# Fitting a Minibinder to a Polyketide Cyclase

A proline sits within a helix of our target, a polyketide cyclase from Actinomycetes, offering its ring as a small nonpolar surface. Valines and glycines lie along the same helical stretch, and a neighboring loop presents a leucine. Facing them is a 76-residue minibinder.

Target sequence: MPSVERTITVEKPVEAVWTYLTDFTTTEQWDPPTVSTERTSGDGGVGTTYHNVSRMLGREVEVDYEVVRFEPYEVFELTGAANGMSLRDTITFQSGQDTTTVTYRSEFSPHGVTKLATPVIAGGIEVLGSKVAHSLEKHLLAL

Starting binder sequence: MSLREFLKERAEKYKEKYRRADPEVIEEIKEILRKIFKGVKFTEDELDLLAVIMYDAIETGDFELVAEAYEVIKDQ

The predicted pose of the binder on its target:
Amino acid sequence: MPSVERTITVEKPVEAVWTYLTDFTTTEQWDPPTVSTERTSGDGGVGTTYHNVSRMLGREVEVDYEVVRFEPYEVFELTGAANGMSLRDTITFQSGQDTTTVTYRSEFSPHGVTKLATPVIAGGIEVLGSKVAHSLEKHLLAL
Amino acid sequence: MSLREFLKERAEKYKEKYRRADPEVIEEIKEILRKIFKGVKFTEDELDLLAVIMYDAIETGDFELVAEAYEVIKDQ
Repeated sequence: MPSVERTITVEKPVEAVWTYLTDFTTTEQWDPPTVSTERTSGDGGVGTTYHNVSRMLGREVEVDYEVVRFEPYEVFELTGAANGMSLRDTITFQSGQDTTTVTYRSEFSPHGVTKLATPVIAGGIEVLGSKVAHSLEKHLLAL
Repeated sequence: MSLREFLKERAEKYKEKYRRADPEVIEEIKEILRKIFKGVKFTEDELDLLAVIMYDAIETGDFELVAEAYEVIKDQ
């Protein structure tokens, strides 16, 4: 199961970082492949859903996300469903005195014929993870 | 089978597809290939052909040849 994990630390209070990242529509700002992310139901807590459209390797990919963990200032986790693939994104937060450390972990579970693409998925998420982490850091520093 | 032999058998078939492929996507695929096979030294022609094979697989949804290429490279 391909996965990627990146950790960044920014000199920002955890409340600000939490508020920004738990509004998952902000992926339109900090997640380079995201074309759009719209909240489709819920108030932001567990059970909240989003529809994401991303562009990857010249193709549009649609993902339906659901929030499955919402532990204020500690954990924000979503599951995603795309054609032939399931996703799990986990964001954890650690508060320092004047800093926040964010760890973003994504797990990808290809199904059916999509399993044949596992090496491409694994390589792609490594390349993308570095770009996303850089973009995320820039946006968090600008809060 | 060696990577050179694997690719030689397919070079003519993919020459036209390479010419028509979106060059920006091909470059993204090459970046992925370098990450997947860190430490493997590809000639430029090998990387070009591997990239177009993957491009075609993404377009068609048929990844059998990509899976074969992966095994050939790992077994070198």

Every structure and outcome here is computed rather than measured, so real binding may differ. Each variant is built on the baseline, the best design so far, and compared with it. All substitutions are in the binder.

## 1. E28P, K35G and F63S

Does the variant with E28P, K35G and F63S lose affinity for the target?

Prediction: Yes, affinity is lost. In the baseline, binder E28 grazes target L57, K35 lies against target V127, and F63 covers target L116 and A117. The variant cannot be placed reliably. Proline and glycine may destabilize helix 2, and serine removes a nonpolar ring from helix 4, but we cannot separate these effects. The baseline stays.

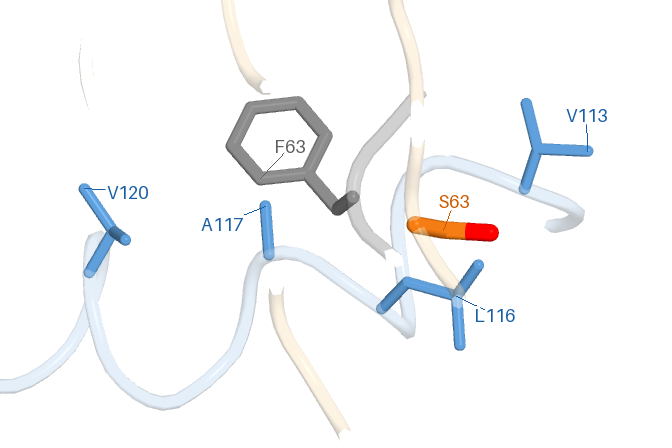
F63S near target V113, L116, A117 and V120, with the variant overlaid on the baseline pose, the old side chain gray, the new one orange and target residues blue. The close-ups each come from a single predicted structure, whose polar contacts are dashed; some don't hold up in repeat predictions, and the text doesn't count them.

## 2. Y70V

Relative to the baseline, is Y70V a tighter or a looser binder?

Prediction: Neither; affinity is about the same. From helix 4, tyrosine and valine both rest on target P119, suggesting that this contact needs no aromatic ring. The substitution is not adopted.

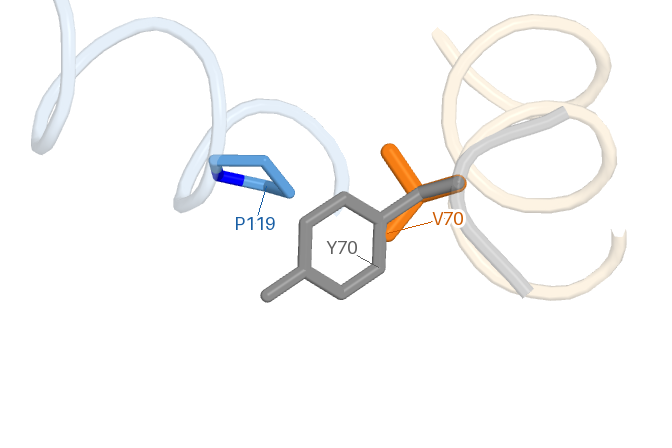
Y70V beside target P119.

## 3. K74R

Should we prioritize K74R when choosing which binders to make?

Prediction: No particular reason; binding is essentially unchanged. This helix 4 position stays positively charged, and neither side chain makes steady contact with the target. We keep the baseline.

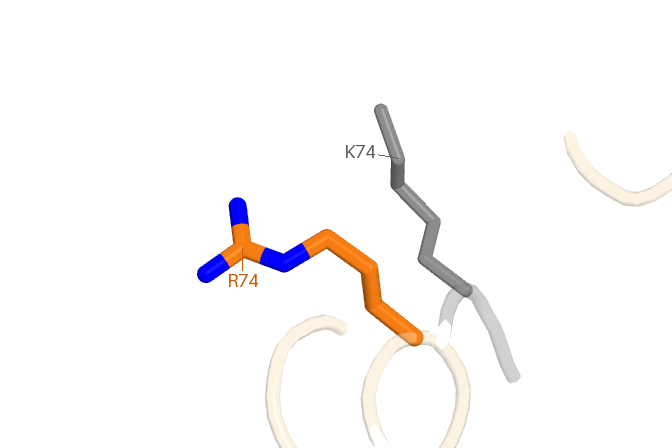
K74R, with no target residue close enough to draw.

## 4. K35A

What does K35A do to affinity?

Prediction: It raises it. The helix 2 lysine lies against target V127, whereas alanine only brushes target G123 and V127. Alanine favors a helix, and its small size may suit the flat surface at a glycine. K35A joins the baseline.

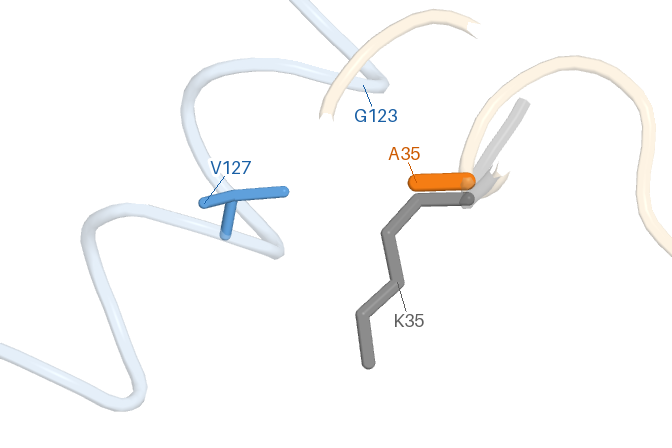
K35A opposite target G123 and V127.

## 5. F63R

Does the F63R variant lose affinity?

Prediction: Yes, it does. Binder F63 covers target L116, A117 and V120, all nonpolar. With arginine, no reliable bound arrangement emerges, plausibly because this patch offers nothing to compensate a charge. Phenylalanine stays.

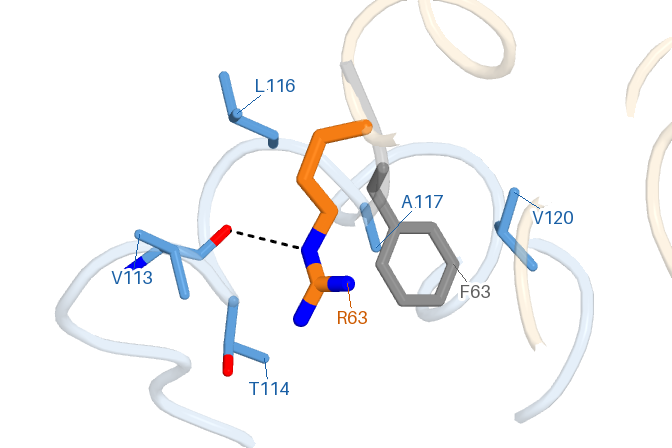
F63R with target V113, T114, L116, A117 and V120.

## 6. E59H

Is E59H tighter or looser than the baseline?

Prediction: Neither; the two roughly match. The helix 3 glutamate scarcely reaches target R59, while the histidine variant makes a backbone hydrogen bond with it. A new hydrogen bond need not pay, since its partners must give up water. The baseline stands.

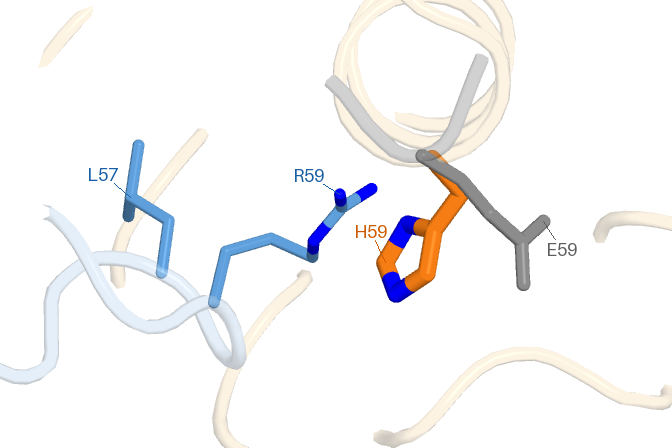
E59H near target L57 and R59.

## 7. E64S

Does E64S deserve priority among binders to make?

Prediction: Not particularly; binding holds about level. Glutamate leans on target L116 from helix 4, and the shorter serine only skims it. The glutamate's contact apparently contributes little. We leave E64 in place.

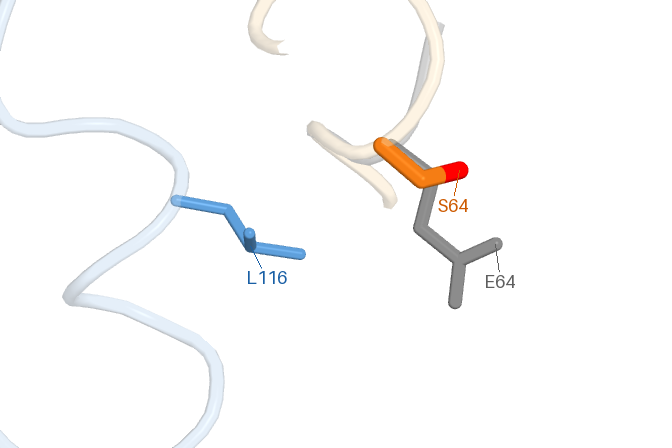
E64S beside target L116.

## 8. E28Y, E31A and I58V

What do E28Y, E31A and I58V together do to affinity?

Prediction: They lower it sharply. In the baseline, binder E28 meets target L57, and I58 meets target L57 and R59. Binder E31 lies along target V127 and forms a salt bridge with target K131. The variant has no dependable placement. Alanine cannot form that salt bridge, a plausible cost, but the bulkier tyrosine or shorter valine could also matter. None is kept.

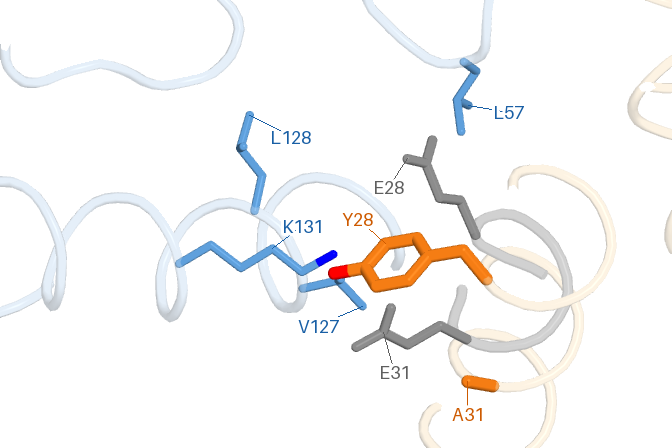
E28Y and E31A, overlaid on the baseline pose, with target L57, V127, L128 and K131.

## 9. I36T

Does the I36T variant lose affinity?

Prediction: No, it gains affinity. Isoleucine presses on target P119 and G123 from helix 2, while threonine only lightly touches those two and V120. Binder F63 also loses its contact with target V120. Lighter contact does not itself explain a gain, though a smaller side chain may fit more easily against the target helix. I36T is carried forward.

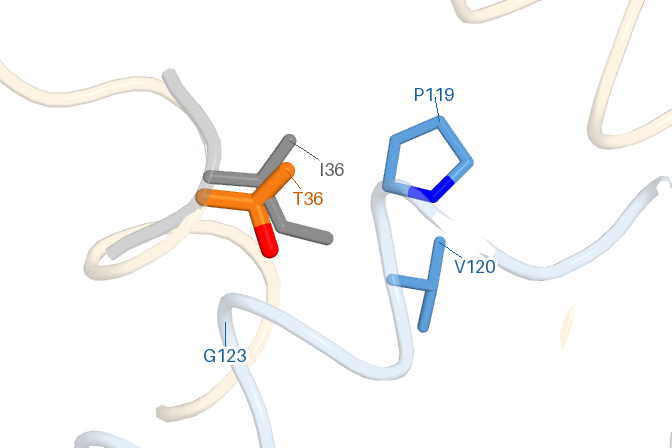
I36T facing target P119, V120 and G123.

## 10. E59N

Is the E59N variant a tighter or a looser binder?

Prediction: Neither; affinity is close to the baseline's. Asparagine, like glutamate, only grazes target R59, and binder A67 loses its contact with target L116. The negative charge seems dispensable despite the nearby arginine. The baseline is unchanged.

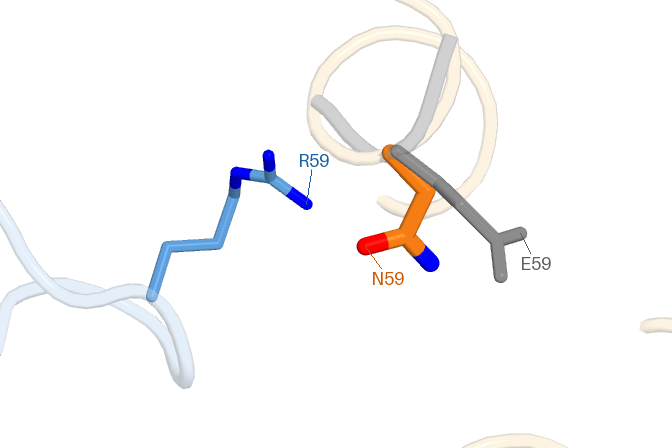
E59N beside target R59.

## 11. K15A, Y18A and F63M

Should we prioritize the variant combining K15A, Y18A and F63M?

Prediction: Yes; binding rises. Positions 15 and 18, in helix 1, have no steady target contact before or after. Binder position 63 shifts from target L116 and A117 to V113 and L116. Elsewhere, binder I29, T36 and V66 gain contacts with target L57, V120 and A117, respectively, while binder I58 eases off target L57 and R59.

Flexible, nonpolar methionine may adapt well to its patch, but the alanines could act indirectly. All three enter the baseline.

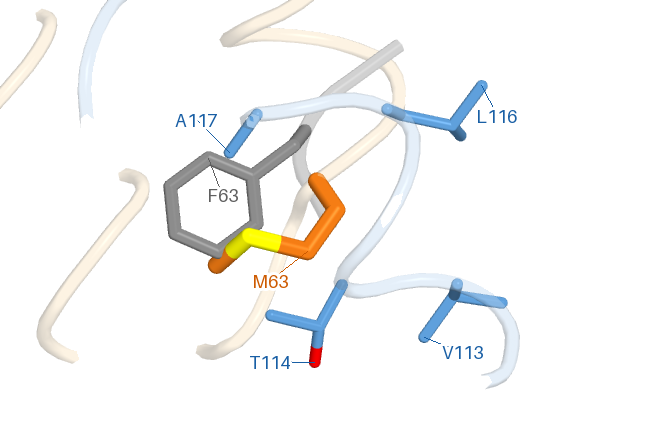
F63M with target V113, T114, L116 and A117.

## 12. Y70V

What does Y70V do to affinity on this baseline?

Prediction: It raises it. Both side chains again rest on target P119. Binder T36 moves from target V120 to P119, while binder A35 loses target G123 and binder V66 loses target V120. This substitution is neutral in variant 2, so its value appears to depend on the surrounding residues. We adopt it.

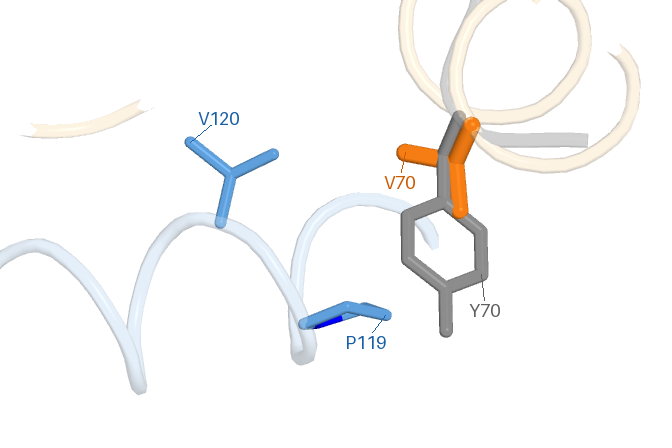
Y70V near target P119 and V120.

## 13. I29A, V70D and K74R

Does the variant with I29A, V70D and K74R lose affinity?

Prediction: Yes, a great deal. Alanine keeps little of isoleucine's contact with target L57. Aspartate still meets target P119 but sets a charge against its ring, and position 74 only brushes that proline either way. Contacts shift elsewhere, including a new hydrogen bond from binder E28 to the backbone of target L57. Poorer nonpolar matching at 29 and 70 is a likely cause, though neither is tested alone. The baseline holds.

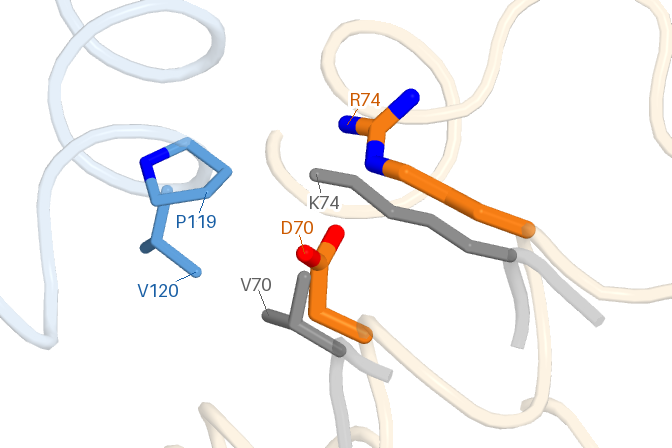
V70D and K74R near target P119 and V120.

## 14. E59N, E64Y and K74R

With E59N, E64Y and K74R, is the binder tighter or looser?

Prediction: Tighter. Three glancing contacts become fuller: binder N59 hydrogen-bonds to target R59, Y64 covers target V113 and L116, and R74 lies against target P119. E59N and K74R are each neutral on earlier baselines, which hints at the tyrosine ring on its nonpolar patch, but no variant isolates it. All three are retained.

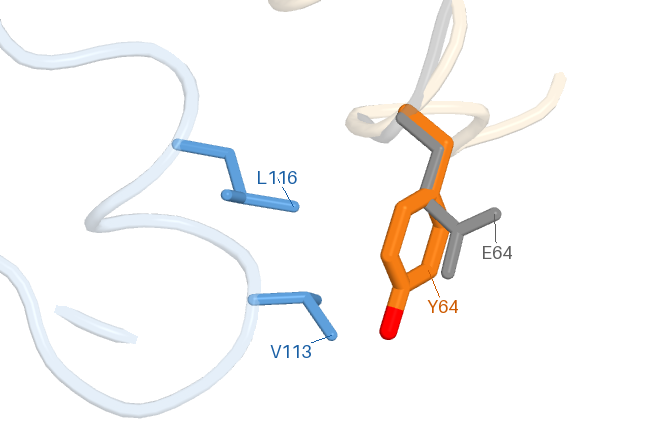
E64Y with target V113 and L116.

## 15. A35L, N59H and Y64W

Should A35L, N59H and Y64W together get priority?

Prediction: No; binding falls steeply. Where alanine skims target G123 and V127, leucine presses on G123 and E126. Histidine trades the hydrogen bond for packing against target G58 and R59, and tryptophan keeps target L116 but loses V113. Binder I32 and M54 gain contacts, so more touching is no guarantee. Leucine may crowd the target helix, although any of the three could be responsible. We keep none.

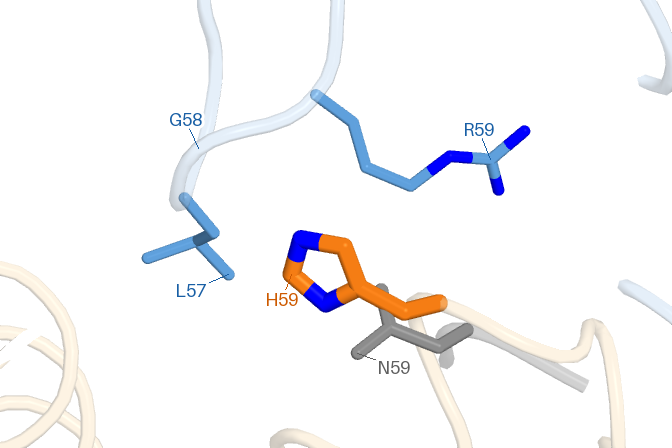
N59H near target L57, G58 and R59.

## 16. I58Y

What does I58Y do to affinity?

Prediction: It raises it. Isoleucine now hardly reaches target L57 and R59 from helix 3. Tyrosine lies against both, adds target M56, and hydrogen-bonds to that methionine's backbone. Its reach and polar tip probably outweigh the contact lost between binder I32 and target L57. I58Y joins the baseline.

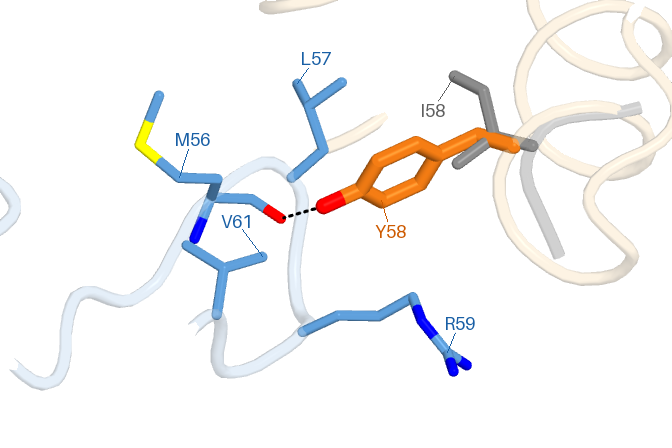
I58Y with target M56, L57, R59 and V61.

## 17. T36I

Does the T36I variant lose affinity?

Prediction: Yes, and the loss is large. Threonine sits on target P119 and V120, whereas isoleucine sits on V120 and G123, and binder I32 also gains contact with target G123. As variant 9 suggests, the larger, greasier side chain seems to fit this spot poorly. Threonine stays.

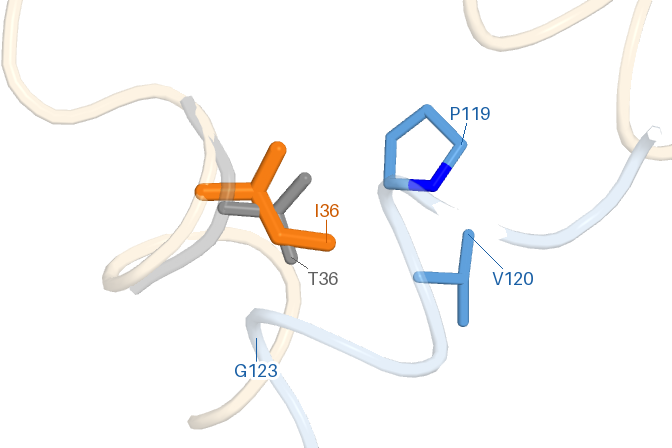
T36I facing target P119, V120 and G123.

## What does this target want from a binder?

The best design is variant 16, carrying K15A, Y18A, K35A, I36T, I58Y, E59N, F63M, E64Y, Y70V and K74R. It is predicted to bind far better than the start, with a confidently modelled interface.

Final binder sequence: MSLREFLKERAEKYAEKARRADPEVIEEIKEILRATFKGVKFTEDELDLLAVIMYDAYNTGDMYLVAEAVEVIRDQ

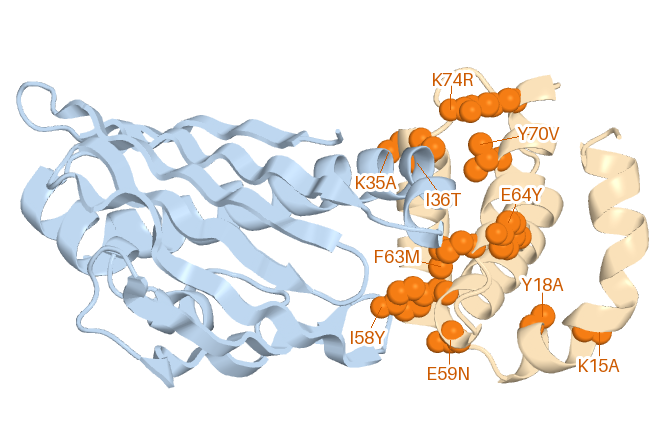
The whole final complex, with the target pale blue, the binder pale orange and side chains that differ from the start as orange spheres.

The predictions favor nonpolar cover from binder helix 4: M63 and Y64 on target V113 and L116, V66 and A67 on target A117 and L116, and V70 on target P119, flanked by R74. On helix 2, they favor small side chains facing the target helix, alanine at 35 and especially threonine at 36. Binder I32 and M54 meet target G124 and V120, and binder E31 keeps its salt bridge to target K131. At the target loop, binder V25, E28 and I29 gather around L57, and tyrosine is favored at binder position 58, where it combines packing with a hydrogen bond to the target backbone.

The clearest predicted liabilities are arginine at 63 and isoleucine at 36. With less certainty, because these changes come in groups, the predictions also discourage helix breakers in helix 2, bulk at 35, a charge at 70, and trimming I29 or E31 to alanine.